# Reshaping a minibinder's interface with CML29

The starting design is a 94-residue, three-helix minibinder against the probable calcium-binding protein CML29 from Mesangiospermae. All structures and binding effects described here are computed, not measured.

Target sequence: MADATEKAEHDRIFKKFDANGDGKISAAELEEALKTLGSVTADDVKRMMAEIDTDGDGNISYQEFTDFAGANRGLMKDVAKIF

Starting design: MMPILRRFMRIARRFERRLDRAKRKIMKLRNKNLYMQLIFLEKALVHIIKIIEELMRRGASRREVRDVERKLRILERLIEDLERQVEEARRRSQ

Computed backbone of the complex, before any changes:
């Protein structure tokens, strides 16, 4: 269970990815982020999305994000200090 | 402050290469957690690089320099943790 401070941190971080505020992170936003540093192929992005996108709609939902965040609280606390 | 900011940029570029190497290894694995970690760390690195670039353009206060240094130290730890997890996952897949 996350307390209110932890939830606020996760929501703030999610907003860094959800530029249009629709409550999802699109495959296009992820592809852009991964290609910024170079060396990823479109096939690599497709394979990654297939593992992350459990409902197959081409997006990472808020629920998928919160599941990851809950399993990785230490990472999320550190990332919050960067953003 | 400019010599320090140039050093920070060199460190960030080194982190970029480390993440790129980790990315190539991660793309050969079927591991959702590592995919997500990679995405967060790449976004965090890009964020820090943009801050450094802005500060190099307009100048930086001592507080802003300390803030960037702190963020770089945090990101380095996260990259080290990712690299270790990637190597462990690769061994299990072999």

The binder's second helix supplies most of the interface. Its Met36, Ile39 and Phe40 sit against a hydrophobic surface that includes target Phe17, Leu30, Met48, Ile52 and Phe68. Helix 1 runs past target Leu37 and Asp44, while helix 3 covers target Asp78 and Ile82. Below, residues belong to the binder unless marked as the target's.

## Round 1: Phe40Val

Phe40, in helix 2, rests against target Ile13, Phe17, Phe65, Phe68 and Met76. Compared with the starting design, Phe40Val is predicted to bind more strongly, and it becomes the running best.

Valine keeps target Phe17 and Phe68 and adds target Val79. It touches less of the target, which suggests that the ring is too bulky to seat comfortably here.

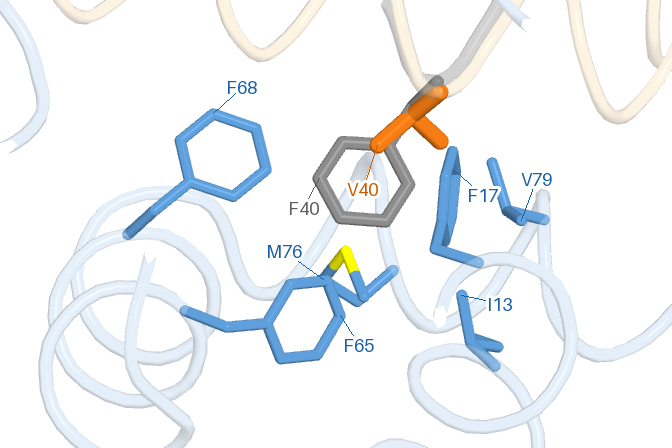
Phe40Val, with the old side chain in gray, the new one in orange, and target residues including Phe17, Phe68 and Val79 in blue. The close-ups each come from a single predicted structure, whose polar contacts are dashed; the text counts only contacts that most of the models share.

## Round 2: Glu16Gln and Leu38Pro

Glu16 in helix 1 lies against target Leu37, and Leu38 in helix 2 grazes target Leu34. When Glu16Gln and Leu38Pro are introduced into the running best, predicted binding declines sharply, and both are dropped.

Neither new residue holds a target contact. Proline may distort the main binding helix, though the two effects cannot be separated.

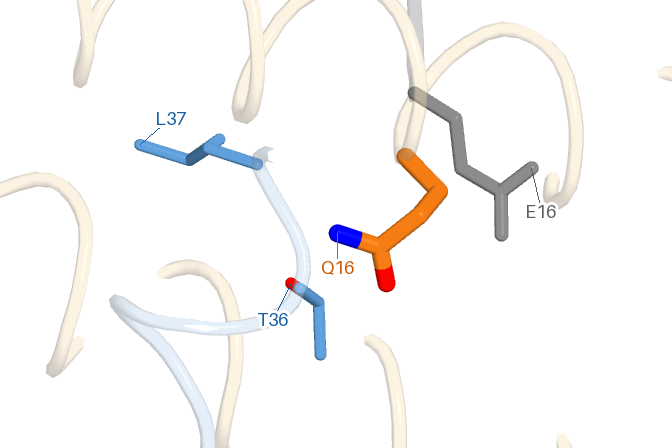
Glu16Gln beside target Thr36 and Leu37.

## Round 3: Met36Ile

Met36, early in helix 2, touches target Ile52 and Phe68. When it comes to Met36Ile, modelled binding gets worse, so methionine stays.

Isoleucine keeps both partners, but binder Val40 loses target Phe68. A branched side chain probably adapts to this spot less well than flexible methionine.

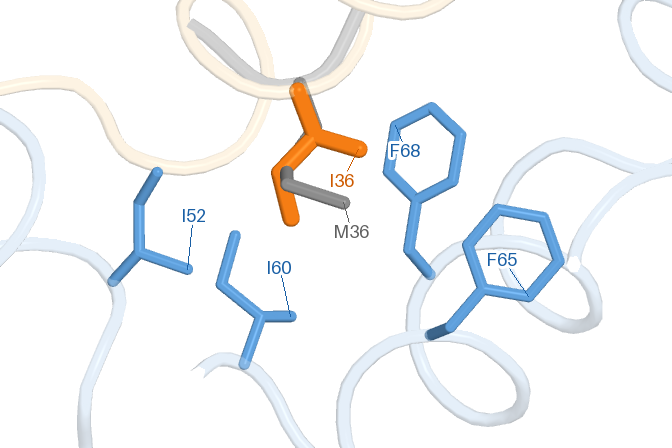
Met36Ile among target Ile52, Ile60, Phe65 and Phe68.

## Round 4: Leu19Val

Leu19 in helix 1 only brushes target Leu37. The binder with Leu19Val is predicted to be comparable to the running best, which keeps its leucine.

Valine makes the same glancing contact, so this peripheral side chain seems to contribute little either way.

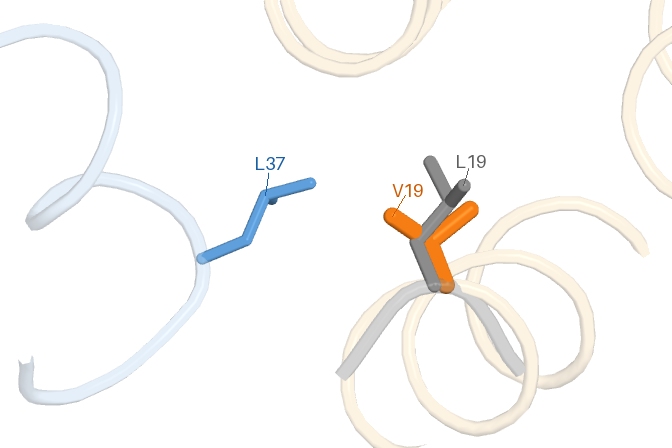
Leu19Val near target Leu37.

## Round 5: Ile39Leu

Ile39 in helix 2 meets target Phe17, Leu30 and Met48. Given Ile39Leu, binding is expected to improve, and the mutation joins Phe40Val in the running best.

Leucine exchanges target Phe17 for target Ile52. Farther away, Glu16 gains hydrogen bonds to the target loop at Gly38 and Ser39. The two side chains are the same size, so the benefit may come from a change in shape that lets the binder settle differently.

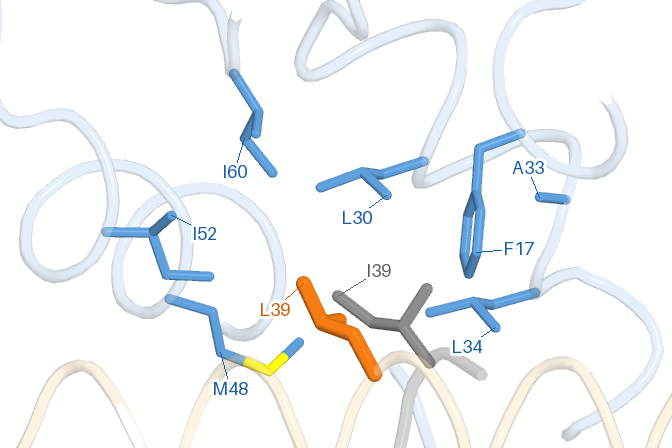
Ile39Leu with target residues including Phe17, Leu30, Met48 and Ile52.

## Round 6: Lys23Leu and Arg62Lys

Lys23 in helix 1 forms a salt bridge with target Asp44 and a hydrogen bond to the backbone of target Ser39. Arg62 in helix 3 has no stable target contact. The Lys23Leu and Arg62Lys variant is predicted to lose affinity and is set aside.

Leu23 reaches target Met48 but cannot make either polar link, and Glu16 loses its backbone bonds to the target loop. Lys62 stays off the interface, making position 23 the likelier, though unproven, cause.

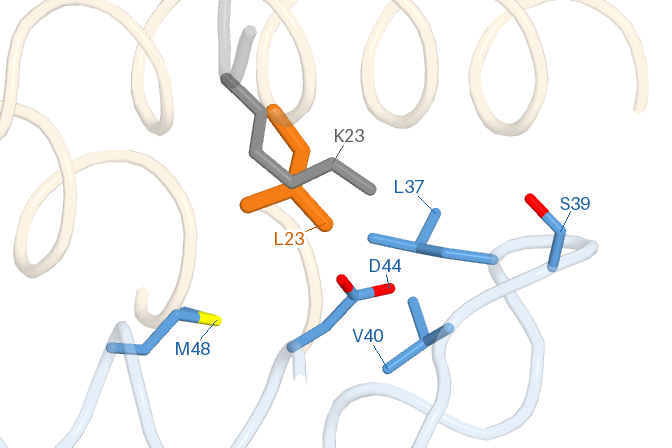
Lys23Leu near target Ser39, Asp44 and Met48.

## Round 7: Tyr35Lys

Tyr35 in helix 2 lies across target Met48, Glu51 and Ile52. Against the running best, Tyr35Lys is computed to be equivalent, and it is not carried forward.

Lysine covers the same residues and forms a salt bridge with target Glu51, while Arg30 loses its own bridge to that glutamate. One charge pair apparently just replaces another.

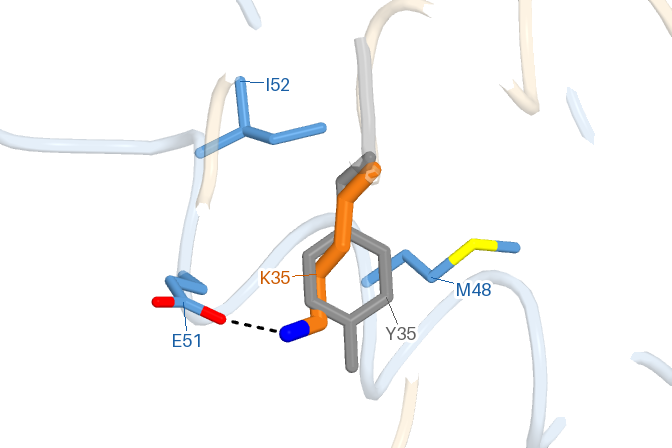
Tyr35Lys against target Met48, Glu51 and Ile52.

## Round 8: Glu16Tyr and Tyr35Lys

Glu16 now touches target Leu37 and hydrogen-bonds to target Gly38 and Ser39, while Tyr35 still covers target Met48, Glu51 and Ile52. When Glu16Tyr and Tyr35Lys enter together, predicted binding falls steeply, and neither is kept.

Lys35 again pairs with target Glu51. Tyr16 retains target Leu37 but loses the loop hydrogen bonds. Since Tyr35Lys alone is neutral, replacing the glutamate probably does the damage.

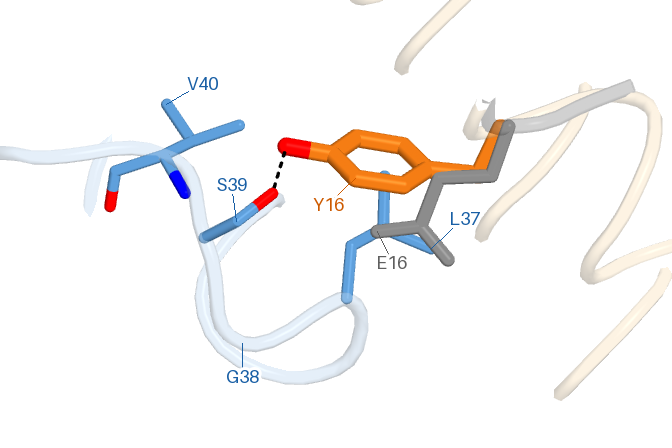
Glu16Tyr beside target Leu37, Gly38, Ser39 and Val40.

## Round 9: Met36Arg and Val46Phe

In helix 2, Met36 now reaches target Ile52, Ile60, Phe65 and Phe68, and Val46 nestles against target Leu34, Thr36 and Leu37. With Met36Arg and Val46Phe, modelled binding gets much worse, and the running best stands.

Arg36 loses target Ile60 and Phe65, and Phe46 loses target Leu34. A charge among hydrophobic residues or a ring in valine's place could each be costly.

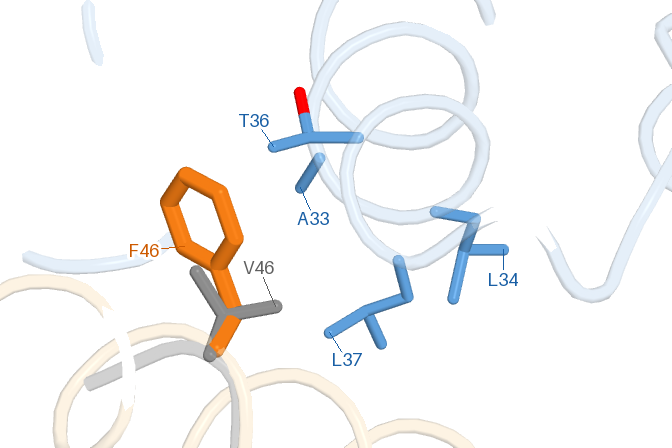
Val46Phe with target Ala33, Leu34, Thr36 and Leu37.

## Round 10: Val46Tyr

Val46, which contacts target Leu34, Thr36 and Leu37, now changes alone. The binder with Val46Tyr is predicted to be far weaker than the running best and is discarded.

Tyrosine finds no lasting contact, and Glu16 loses its hydrogen bonds to the adjoining target loop. Together with the previous round, this suggests there is too little room for an aromatic ring.

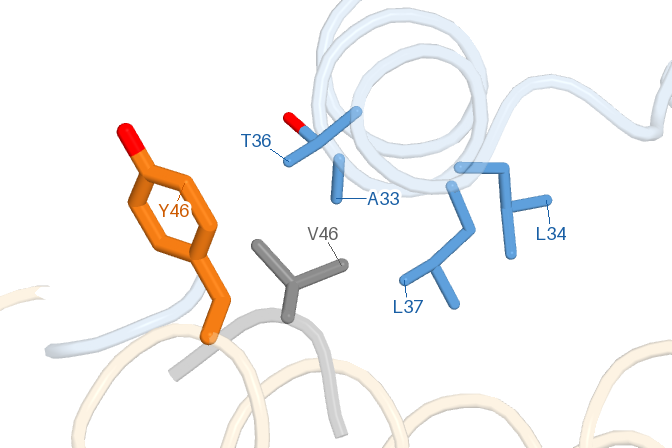
Val46Tyr with target Ala33, Leu34, Thr36 and Leu37.

## Round 11: Leu39Trp and Glu42Lys

Leu39 touches target Leu30, Met48 and Ile52, and Glu42, a turn along helix 2, touches target Leu37. Given Leu39Trp and Glu42Lys, expected binding is greatly diminished, so both are left behind.

Tryptophan reaches target Phe17, Ile25 and Ile60 but gives up target Met48 and Ile52. Lysine adds target Ala33 and a hydrogen bond to target Thr36. Glu16 lets go of target Ser39, hinting that the new contacts come at the cost of the overall fit. Either mutation could be responsible.

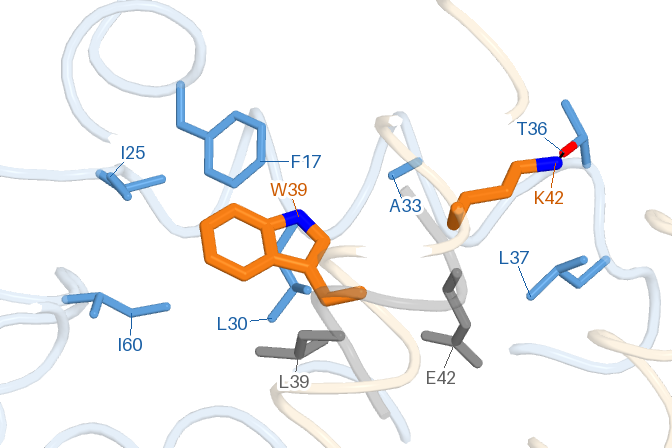
Leu39Trp and Glu42Lys with target residues including Phe17, Ile25, Thr36 and Ile60.

## Round 12: Ile49Glu

Ile49, farther along helix 2, leans on target Thr36. The Ile49Glu variant is predicted to lose affinity, and isoleucine is retained.

Glutamate holds no target contact, and Glu16 loses its backbone bonds to target Gly38 and Ser39. The isoleucine may help steady this edge of the interface.

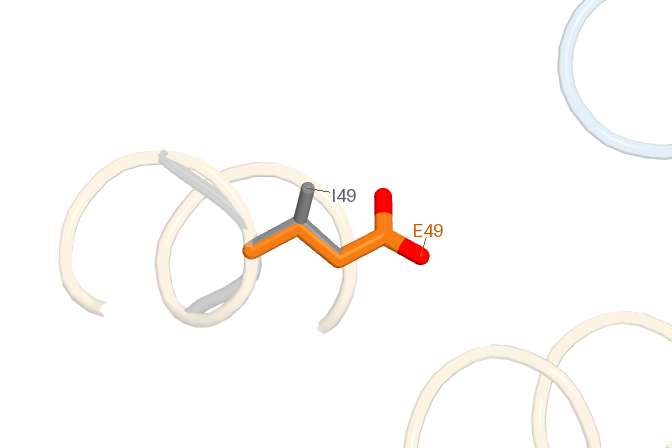
Ile49Glu, with the old binder laid onto the new pose and no target residue near enough to draw.

## Round 13: Leu41Tyr

Leu41 in helix 2 skims target Leu75 and Val79. Relative to the running best, Leu41Tyr is computed to be weaker and is not adopted.

Tyrosine rests against target Val79, but helix 1 contacts rearrange, and Glu16 again loses its backbone bonds. The larger ring may nudge the binder out of position.

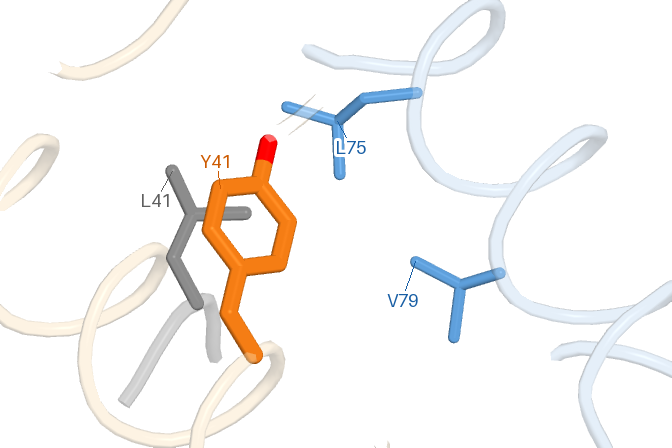
Leu41Tyr near target Leu75 and Val79.

## Round 14: Met36Leu

Met36 spans target Ile52, Ile60, Phe65 and Phe68. When Met36Leu is introduced, predicted binding declines markedly, and methionine stays again.

Leucine keeps only target Phe68. As with isoleucine, being hydrophobic is not enough, and the site seems to need methionine's unbranched reach.

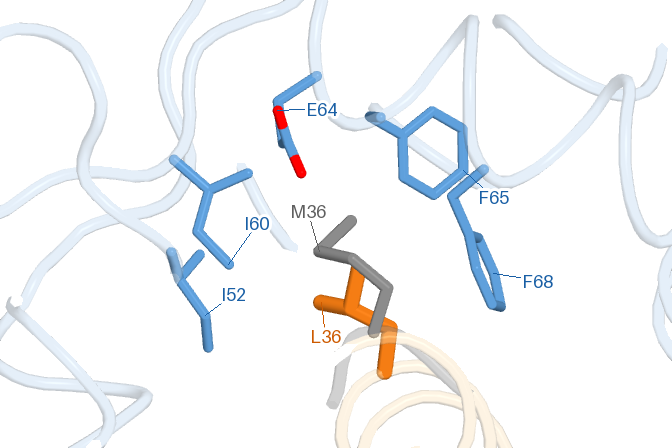
Met36Leu among target Ile52, Ile60, Phe65 and Phe68.

## Round 15: Val40Ile

Binder Val40 contacts target Phe68 and Val79. As for Val40Ile, modelled binding stays about where it was, and valine remains.

Isoleucine keeps those partners and adds target Phe17 without a clear benefit. The site appears to accept either of these compact, branched side chains.

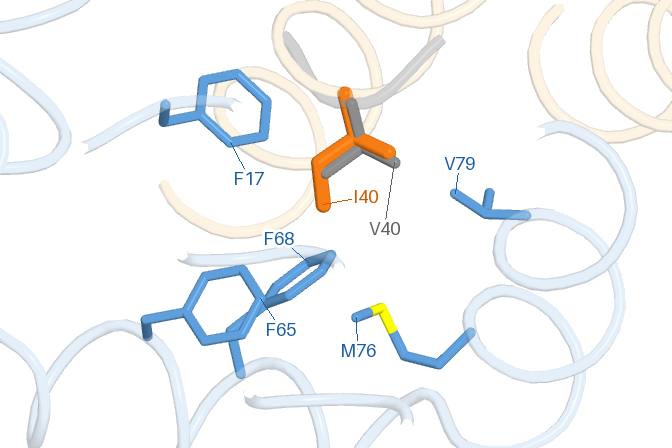
Val40Ile with target residues including Phe17, Phe68 and Val79.

## Round 16: Lys32Ile and Lys71Trp

Lys32 in helix 2 touches target Ile52 and hydrogen-bonds to target Thr54. Lys71 in helix 3 lies along target Ile82 and bonds to its backbone. The binder with Lys32Ile and Lys71Trp is predicted to be much weaker, so both lysines stay.

Ile32 touches target Glu51 and Ile52 but loses the hydrogen bond. Trp71 bonds to the backbone of target Lys81 instead, and binder Leu75 parts from target Ile82. The loss could arise at either site.

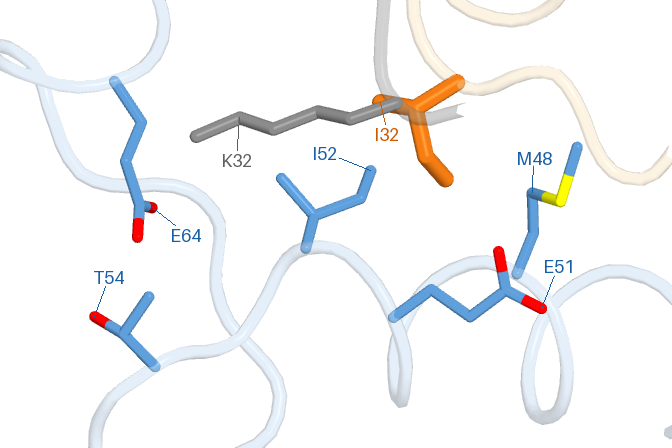
Lys32Ile near target Glu51, Ile52 and Thr54.

## Round 17: Glu42Met and Lys43Met

In the middle of helix 2, Glu42 touches target Leu37, and Lys43 touches target Lys16, Phe17, Ala33 and Phe83. Given Glu42Met and Lys43Met, binding is expected to improve, and both enter the running best.

Met42 spreads over target Leu34, Leu37, Val40 and Met48, while Met43 meets target Phe17, Ala33 and Leu34. Flexible nonpolar chains probably suit this hydrophobic surface better than charges, which are costly to strip of water. The credit belongs to the pair, since neither is tried alone.

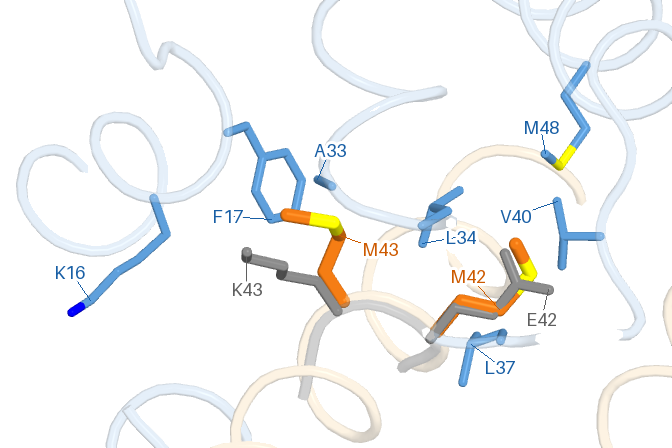
Glu42Met and Lys43Met with target residues including Phe17, Leu34, Leu37 and Met48.

## Round 18: Met27Ser and Tyr35Leu

Met27 in helix 1 rests on target Asp44 and Arg47, and Tyr35 on target Met48, Glu51 and Ile52. The Met27Ser and Tyr35Leu variant is predicted to roughly keep the affinity of the running best and is not taken up.

Leucine preserves tyrosine's partners, while serine loses touch with the target. New hydrogen bonds from Lys32 to the backbone of target Ile52 and from Gln37 to target Asn72 may compensate.

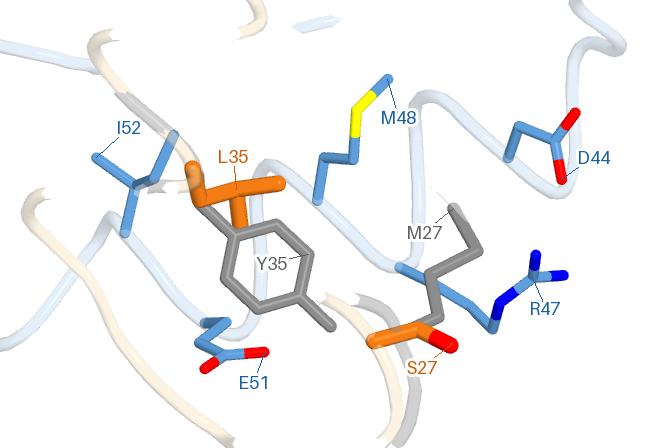
Met27Ser and Tyr35Leu with target Asp44, Arg47, Met48, Glu51 and Ile52.

## The design with Ile39Leu, Phe40Val, Glu42Met and Lys43Met

The overall best carries these four mutations, all in helix 2. It is predicted to bind far better than the starting design, and its interface is modelled with confidence.

Final design: MMPILRRFMRIARRFERRLDRAKRKIMKLRNKNLYMQLLVLMMALVHIIKIIEELMRRGASRREVRDVERKLRILERLIEDLERQVEEARRRSQ

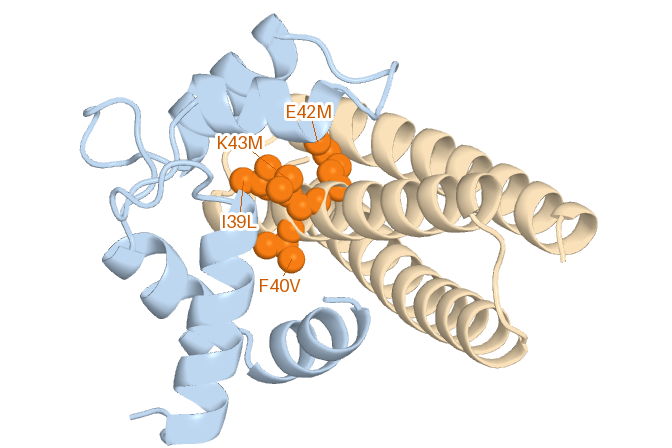
The final complex, with the target in pale blue, the binder in pale orange and the mutated side chains as orange spheres.

## What CML29 wants from a binder

The predictions favor a hydrophobic, closely fitted face on helix 2. That means methionine at position 36 to reach target Ile52, Ile60 and Phe68, leucine at 39 against target Leu30, and valine or isoleucine at 40 against target Phe68 and Val79. Paired methionines at 42 and 43 cover the surface around target Leu34, while Val46 and Ile49 meet target Thr36.

Around that core, the predictions favor keeping polar links: Glu16 to the target loop at Gly38 and Ser39, Lys23 to target Asp44, and Lys71 to the backbone of target Ile82, with Lys32 also left in place. The evidence for these comes from paired mutations and is less direct. Positions 19, 27 and 35 appear more forgiving.

The computed results argue against branched replacements at 36, aromatic rings at 40, 41 and 46, and glutamate at 49. Arginine at 36, proline at 38, tryptophan at 39 and lysine at 42 are suspect too, though each appears only in a pair. Extra local contacts do not ensure better predicted binding, particularly when Glu16 loses its hold on the target loop.